Recognition of a Rothia acetone carboxylase sequence by a nanobody

The target was a protein from Rothia annotated as acetone carboxylase, and the sequence used may be only one domain of it. Its site combined loops rich in basic residues with a hydrophobic patch formed by strand and helix side chains.

Target sequence: MGSLAGSSSPSLDICSRKGCHNEATYQILWNNPKVHTPERRKIWLACHEHVQWLENYLRERELWKQTLPFPQKS

Starting nanobody: EVQLVESGGRLVRTGGSLRLSCAASGFTSSIDDMGWFRQAPGKEREVVAAIRLGGGSTWHADFVKGRFTISRDNAKNTVYLQMNSLKPEDTAVYYCAADDDGRPPDYLVYWGQGTQVTVSS

Folding the sequences together gives this model.
């Protein structure tokens, strides 16, 4: 990645890991049952480099629900 | 310093109404979700209602639907719980919780100290 302004919209579609500006290719749906309702799904976006790191972060805390391609294939 | 401060809990009679407030302060990032939870003596904490501050969508547990309503003040990081038709089984400490939009590993969840609601016969 590394474009000057995150060349597309820097608030859009980049990896959720702090400090990462790579374009996202996955979306990770998760829920924290100690603070969220059962129906709530938060979404972190992940790039190819960090999808496993984000999944492991969530799985270790029992928060992970689903990982899907981003944009979602139809 | 990040703080959530609940207020409004008190003794009320069965059938009465009460409004709880939860004010959030000290946040440097956006608050993503806020919600109300309760814990009665000898019971596990349970979610009562929640609201997404960005989109305004709300959720209420089945045991309070039609009686409790979560709402927010858009000018402040404050949410309310309007409680109507109160029953003795609603007696509990009510806690406010919030999470931020922090990017991992900086994602955090915050809790208030709770406010006691007691519903008498």

Residues are numbered sequentially along each chain, not by an antibody scheme. Nothing was measured: the structures were predicted, and the effect of each mutation was inferred from calculation.

In the starting model, the binder's CDR3 covered the hydrophobic patch, with P104 against target W44, W53 and L54 and Y107 against target W30 and W44. Binder aspartates paired with target K18, R40 and K42, while framework residues rested on target V35. This design was the first baseline, meaning the best design so far, from which each mutant was made and against which it was judged.

The first mutant changed R to K at position 103 and Y to L at position 107. The arginine had hydrogen-bonded to the backbone of target C15, S16, R17 and C20, and the tyrosine had lain against target W30 and W44. Predicted affinity decreased sharply. No reliable binding geometry emerged, and either mutation could have been responsible.

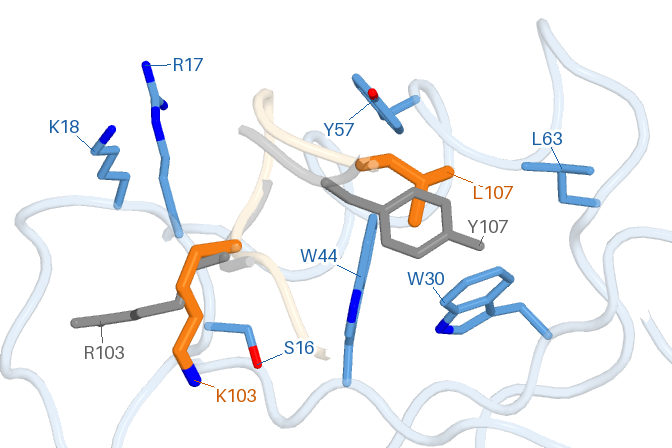
R to K at 103 and Y to L at 107 near target S16, R17, W30 and W44, with old side chains gray, new ones orange and target residues blue. Only one of the repeated predictions is pictured each time, with dashes for its possible hydrogen bonds; the text goes by what most predictions agree on, which may be fewer bonds.

Next came P to V at position 105, which had touched target W53, and D to Q at position 106, which had formed a salt bridge with target K18. The mutant ranked lower and could not be placed with confidence. A looser loop and a missing charge pair were both plausible causes.

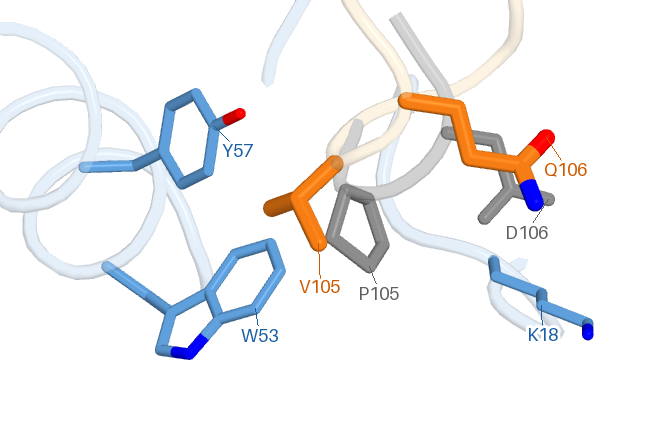
P to V at 105 and D to Q at 106, with target K18, W53 and Y57.

P to I at position 105 and Y to I at position 107 replaced the rings that met target W53, W30 and W44. The calculation strongly disfavored the pair and left the complex ill defined. Hydrophobic character alone was apparently insufficient at one or both positions.

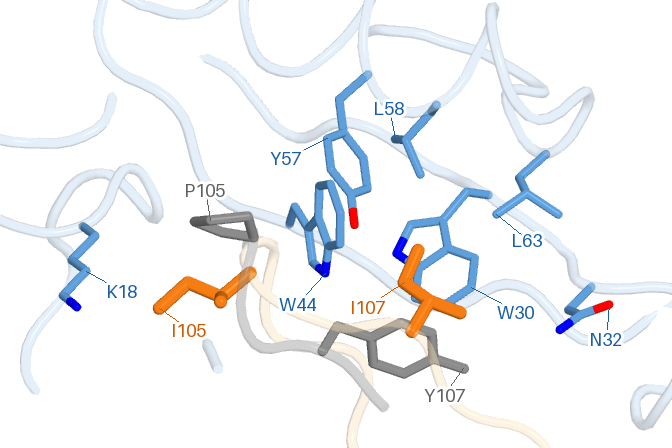
P to I at 105 and Y to I at 107, with target W30, W44 and Y57.

The same contacts with the target's tryptophans were altered by P to T at position 105 and Y to Q at position 107. This mutant scored far below the baseline. Its placement was uncertain, but polar side chains would be expected to cover an aromatic surface poorly.

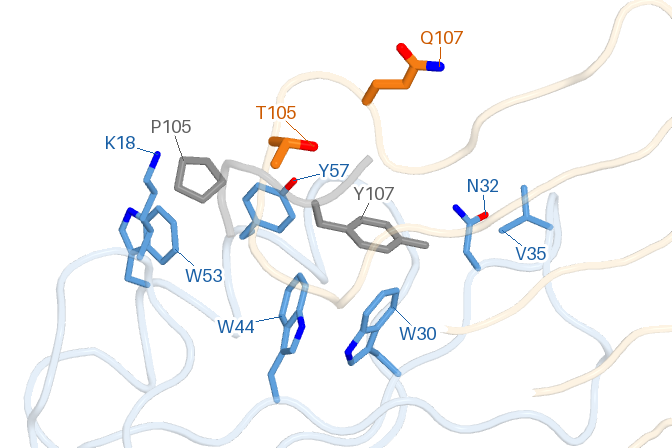
P to T at 105 and Y to Q at 107, laid onto the earlier pose beside target W30, W44 and W53.

Y to D at position 107 was combined with V to Y at position 109, where the valine had touched target V35. The pair was expected to hurt greatly, and gave no dependable structure. A carboxylate in place of the ring beside target W30 and W44 was a likely liability, though its effect was not isolated.

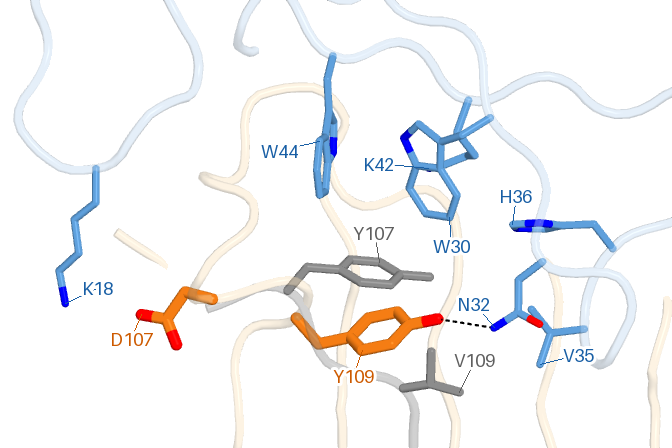
Y to D at 107 and V to Y at 109, with target W30, V35 and W44.

Another mutant carried D to L at position 33 and R to E at position 52. The aspartate had bridged to target R40 and K42, whereas the arginine had pressed against R40 despite their like charges. The mutant ranked lower, with its orientation unresolved. Losing a polar partner for the basic residues may have outweighed any relief of repulsion.

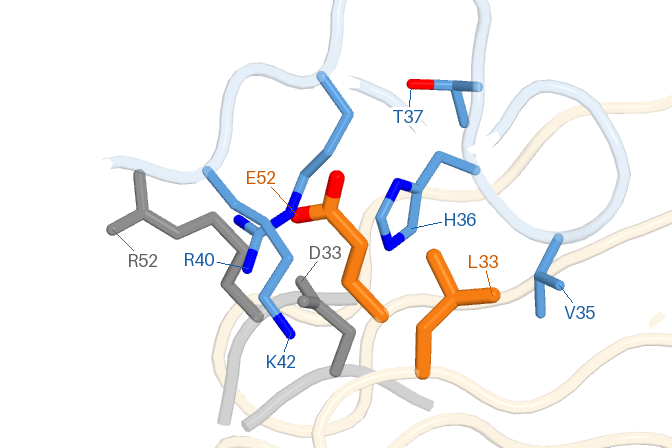
D to L at 33 and R to E at 52, with target H36, R40 and K42.

D to W at position 32 and D to Y at position 106 put aromatic rings where salt bridges had been, the first to target R40 and K42 and the second to target K18. Predicted affinity decreased. The new contacts could not be trusted, so lost charge and added bulk both remained possible explanations.

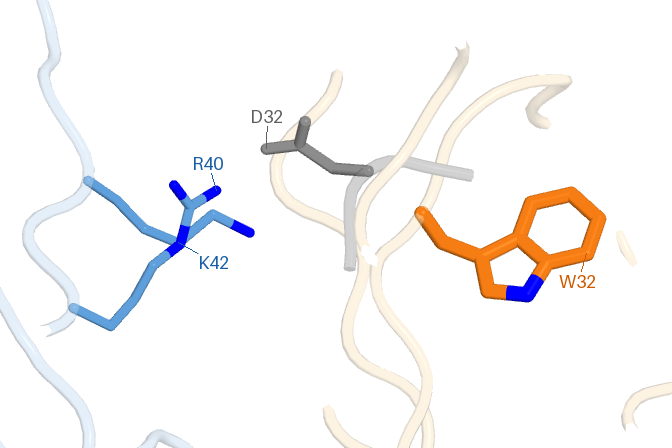
D to W at 32, with target R40 and K42.

R to Q at position 52 and R to Q at position 103 removed the charge beside target R40 and the arginine that held the backbone around target S16. The ranking was essentially unchanged, and the baseline was kept. Binder Q52 still touched target R40, while binder Q103 only leaned on target K18. Perhaps the backbone hydrogen bonds were worth less than they appeared, or reduced repulsion offset their loss.

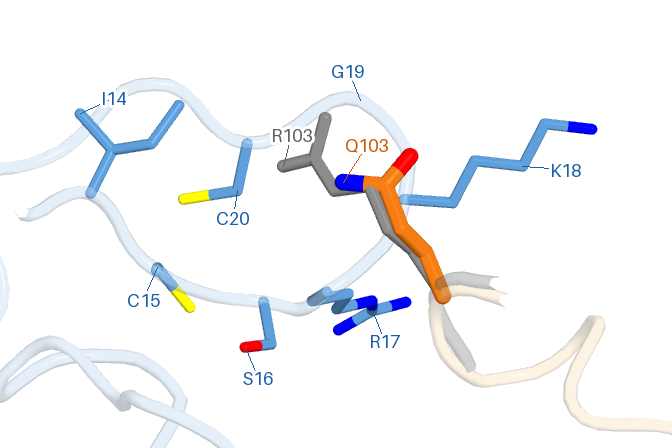
R to Q at 103, with the target loop from I14 to C20.

D to Q at position 33 neutralized a partner of target R40 and K42, and Y to M at position 107 replaced the ring on target W30 and W44. The mutant ranked far lower, and the model settled on no clear arrangement. Flexible methionine may have been a poor substitute for a flat ring, with the lost charge possibly adding to the cost.

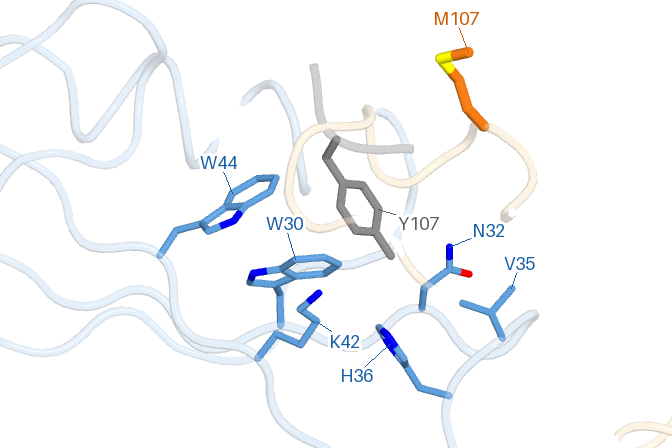
Y to M at 107, laid onto the earlier pose beside target W30, N32 and W44.

D to N at position 99 came with P to S at position 104. The aspartate had bonded to target H36 and K42, and the proline had nestled among target S16, W44, W53 and L54. Predicted affinity fell steeply. No credible pose remained to show whether the salt bridge or the nonpolar packing mattered more.

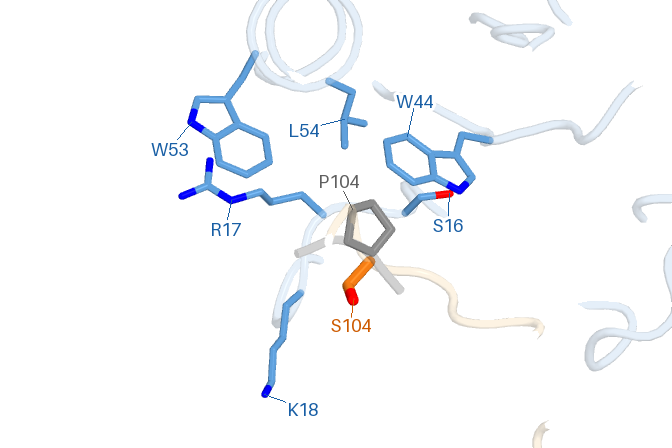
P to S at 104, with target S16, W44, W53 and L54.

R to D at position 52 reversed the charge next to target R40, while P to V at position 104 changed the residue seated in the hydrophobic patch. The result scored far below the baseline, without a well-defined complex. Branched valine might have reproduced neither the shape of proline nor its restraint on the backbone.

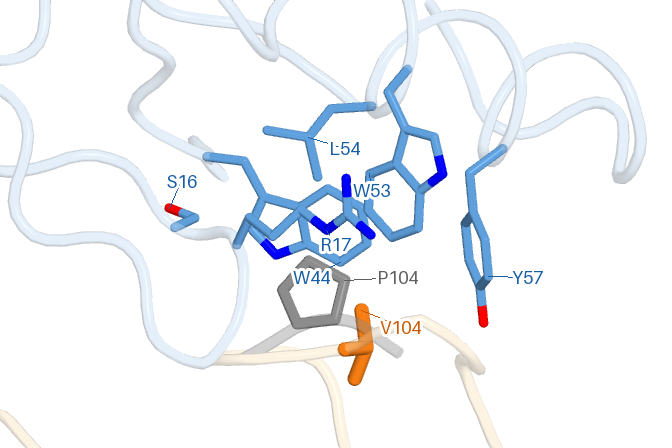
P to V at 104, with target W44, W53, L54 and Y57.

R to D at position 52, beside target R40, was then paired with D to N at position 101, which had no stable contact with the target. Predicted affinity increased, and this mutant became the baseline. Binder D52 formed a salt bridge with target R40, while binder D32 gave up its own bridge to that residue and packed against target K42. Binder N101 stayed unengaged. Turning repulsion into attraction was the likeliest explanation, although a contribution from position 101 could not be excluded. The result also pointed to the valine as the preceding mutant's liability.

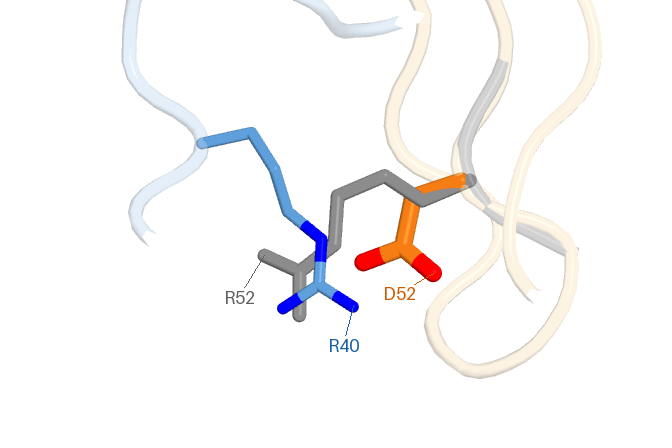
R to D at 52 beside target R40, with the old binder laid onto the new pose.

On this background, P to V at position 104 and Y to N at position 107 altered both rings that met target W44. The tyrosine had by now also formed a hydrogen bond to target N32. The mutant was heavily disfavored and its position indeterminate, consistent with a poorer fit to the hydrophobic patch.

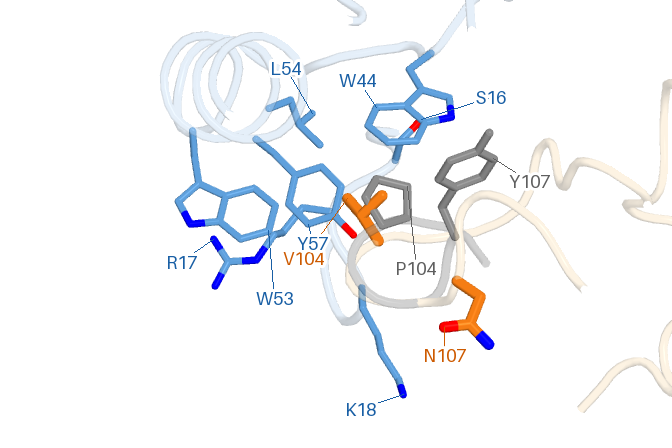
P to V at 104 and Y to N at 107, with target W44, W53 and L54.

L to I at position 53, a binder residue without a steady contact, accompanied P to A at position 104 in the patch. The mutant scored below the baseline. Binder A104 made backbone hydrogen bonds with target S16 and K18 and still touched target W44 and W53, but no longer L54. Binder P105 also shifted from target W53 to Y57. The smaller alanine probably filled the site less completely.

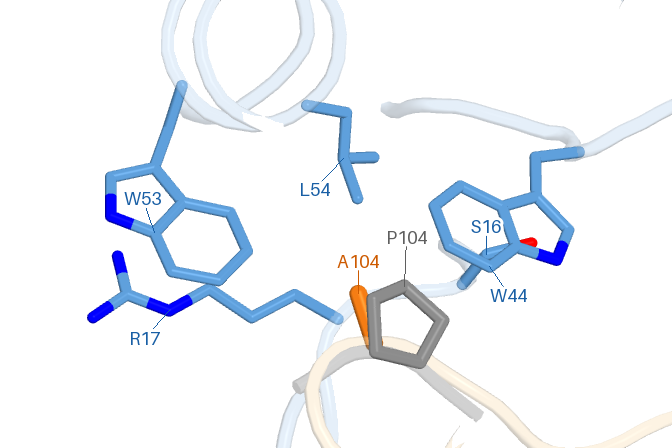
P to A at 104, with target S16, W44, W53 and L54.

G to L at position 35 was joined by D to Q at position 99. The glycine had only grazed target V35, while the aspartate had rested on target V35 and bonded to H36 and K42. The mutant ranked far lower, with no convincing orientation. Crowding by leucine or loss of the salt bridge could have accounted for this.

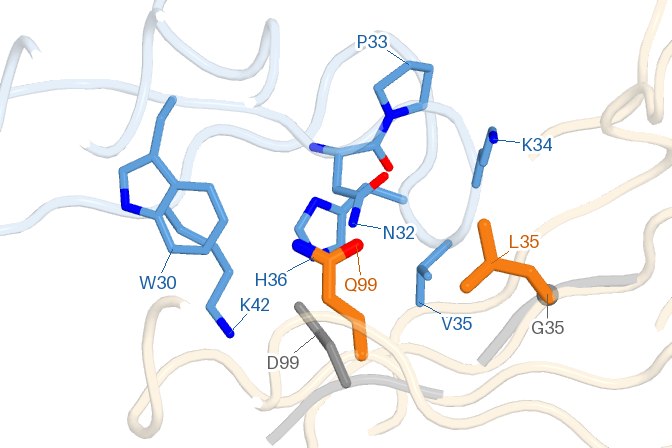
G to L at 35 and D to Q at 99, laid onto the earlier pose beside target V35, H36 and K42.

P to A at position 104, in the hydrophobic patch, recurred with L to I at position 108, where the leucine had no lasting contact with the target. Predicted affinity decreased greatly, and no trustworthy pose was found. Loss of the proline's packing was again suspect, but the contacts did not explain why the penalty exceeded that of the earlier alanine mutant.

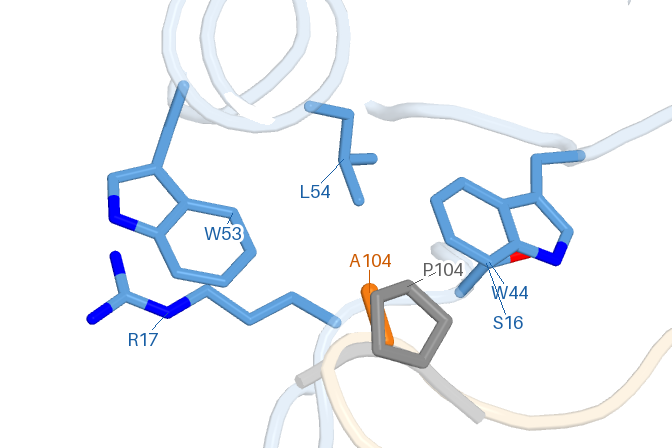
P to A at 104, with target S16, R17, W44, W53 and L54.

D to T at position 33 changed a partner of target H36 and R40, and A to T at position 97 enlarged a residue that brushed target K34 and V35. The mutant scored about level with the baseline and was not carried forward. Binder T33 still touched target H36 and hydrogen-bonded to R40, while binder D32 regained its bridge to R40, perhaps compensating for the missing charge. Binder T97 remained in marginal contact.

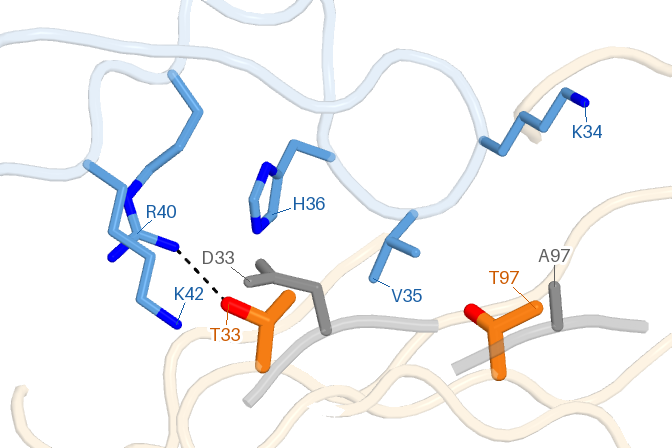
D to T at 33 and A to T at 97, with target K34, V35, H36 and R40.

D to S at position 32 came with W to K at position 59. The aspartate had paired with target K42, and the tryptophan had covered target T37 and P38. The calculation favored this mutant, which became the baseline. Binder S32 hydrogen-bonded to target K42, and binder K59 lay along target T37 and E39. Binder V47 replaced A50 against target T37, and some contacts with target H36 lapsed. Lysine may have suited the nearby glutamate, though no salt bridge appeared and neither mutation was tested alone.

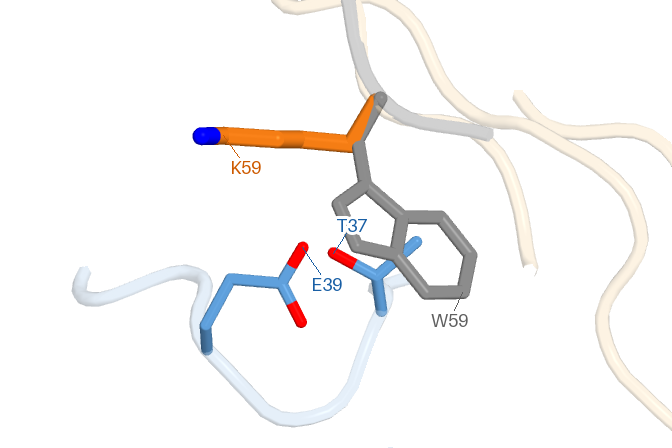
W to K at 59 beside target T37 and E39, with the old binder laid onto the new pose.

L to V at position 108, which had no persistent target contact, was combined with V to Y at position 109, which had touched target V35. The mutant ranked higher and became the baseline. Binder Y109 reached both K34 and V35 of the target, binder A97 settled against V35, and binder V108 stayed unengaged. The larger ring probably covered the loop better, although position 108 may have contributed indirectly.

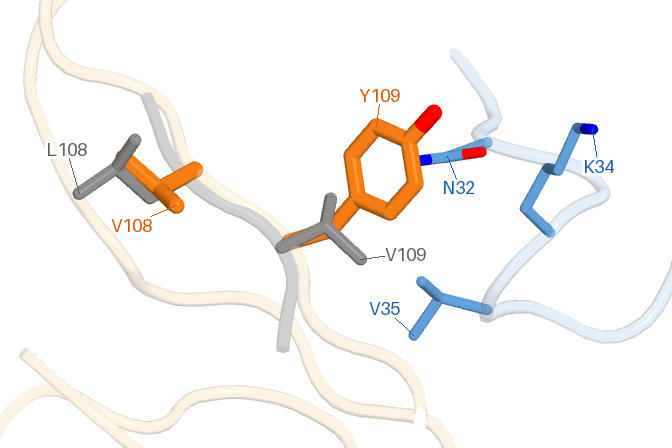
L to V at 108 and V to Y at 109, with target N32, K34 and V35.

This last baseline was the best design overall and ranked far above the start, with a confidently predicted interface. It carried D to S at position 32, R to D at 52, W to K at 59, D to N at 101, L to V at 108 and V to Y at 109.

Final nanobody: EVQLVESGGRLVRTGGSLRLSCAASGFTSSISDMGWFRQAPGKEREVVAAIDLGGGSTKHADFVKGRFTISRDNAKNTVYLQMNSLKPEDTAVYYCAADDNGRPPDYVYYWGQGTQVTVSS

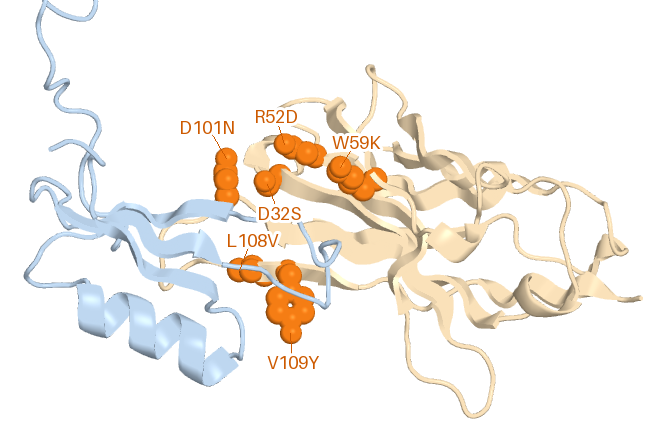
The final complex, with the target pale blue, the binder pale orange and the side chains that differ from the start as orange spheres.

The predictions favored a binder that kept P104 and Y107 against the target's hydrophobic patch and D99 against target H36 and K42. Every mutant that replaced one of these ranked lower, even with another nonpolar residue in the patch or an amide at 99, as did those that replaced binder P105 or D106. Because mutations came in pairs, each assignment remained an inference.

Around that core, the calculation favored acidic or small polar side chains facing target R40 and K42: aspartate at 52, aspartate or threonine at 33, and serine at 32. The higher-ranking designs also placed lysine at 59 near target E39 and tyrosine at 109 over target K34 and V35. The predictions argued against bulky hydrophobic residues at 32, 33 or 35, a positive charge beside target R40 and, most consistently, giving up the rings at 104 and 107.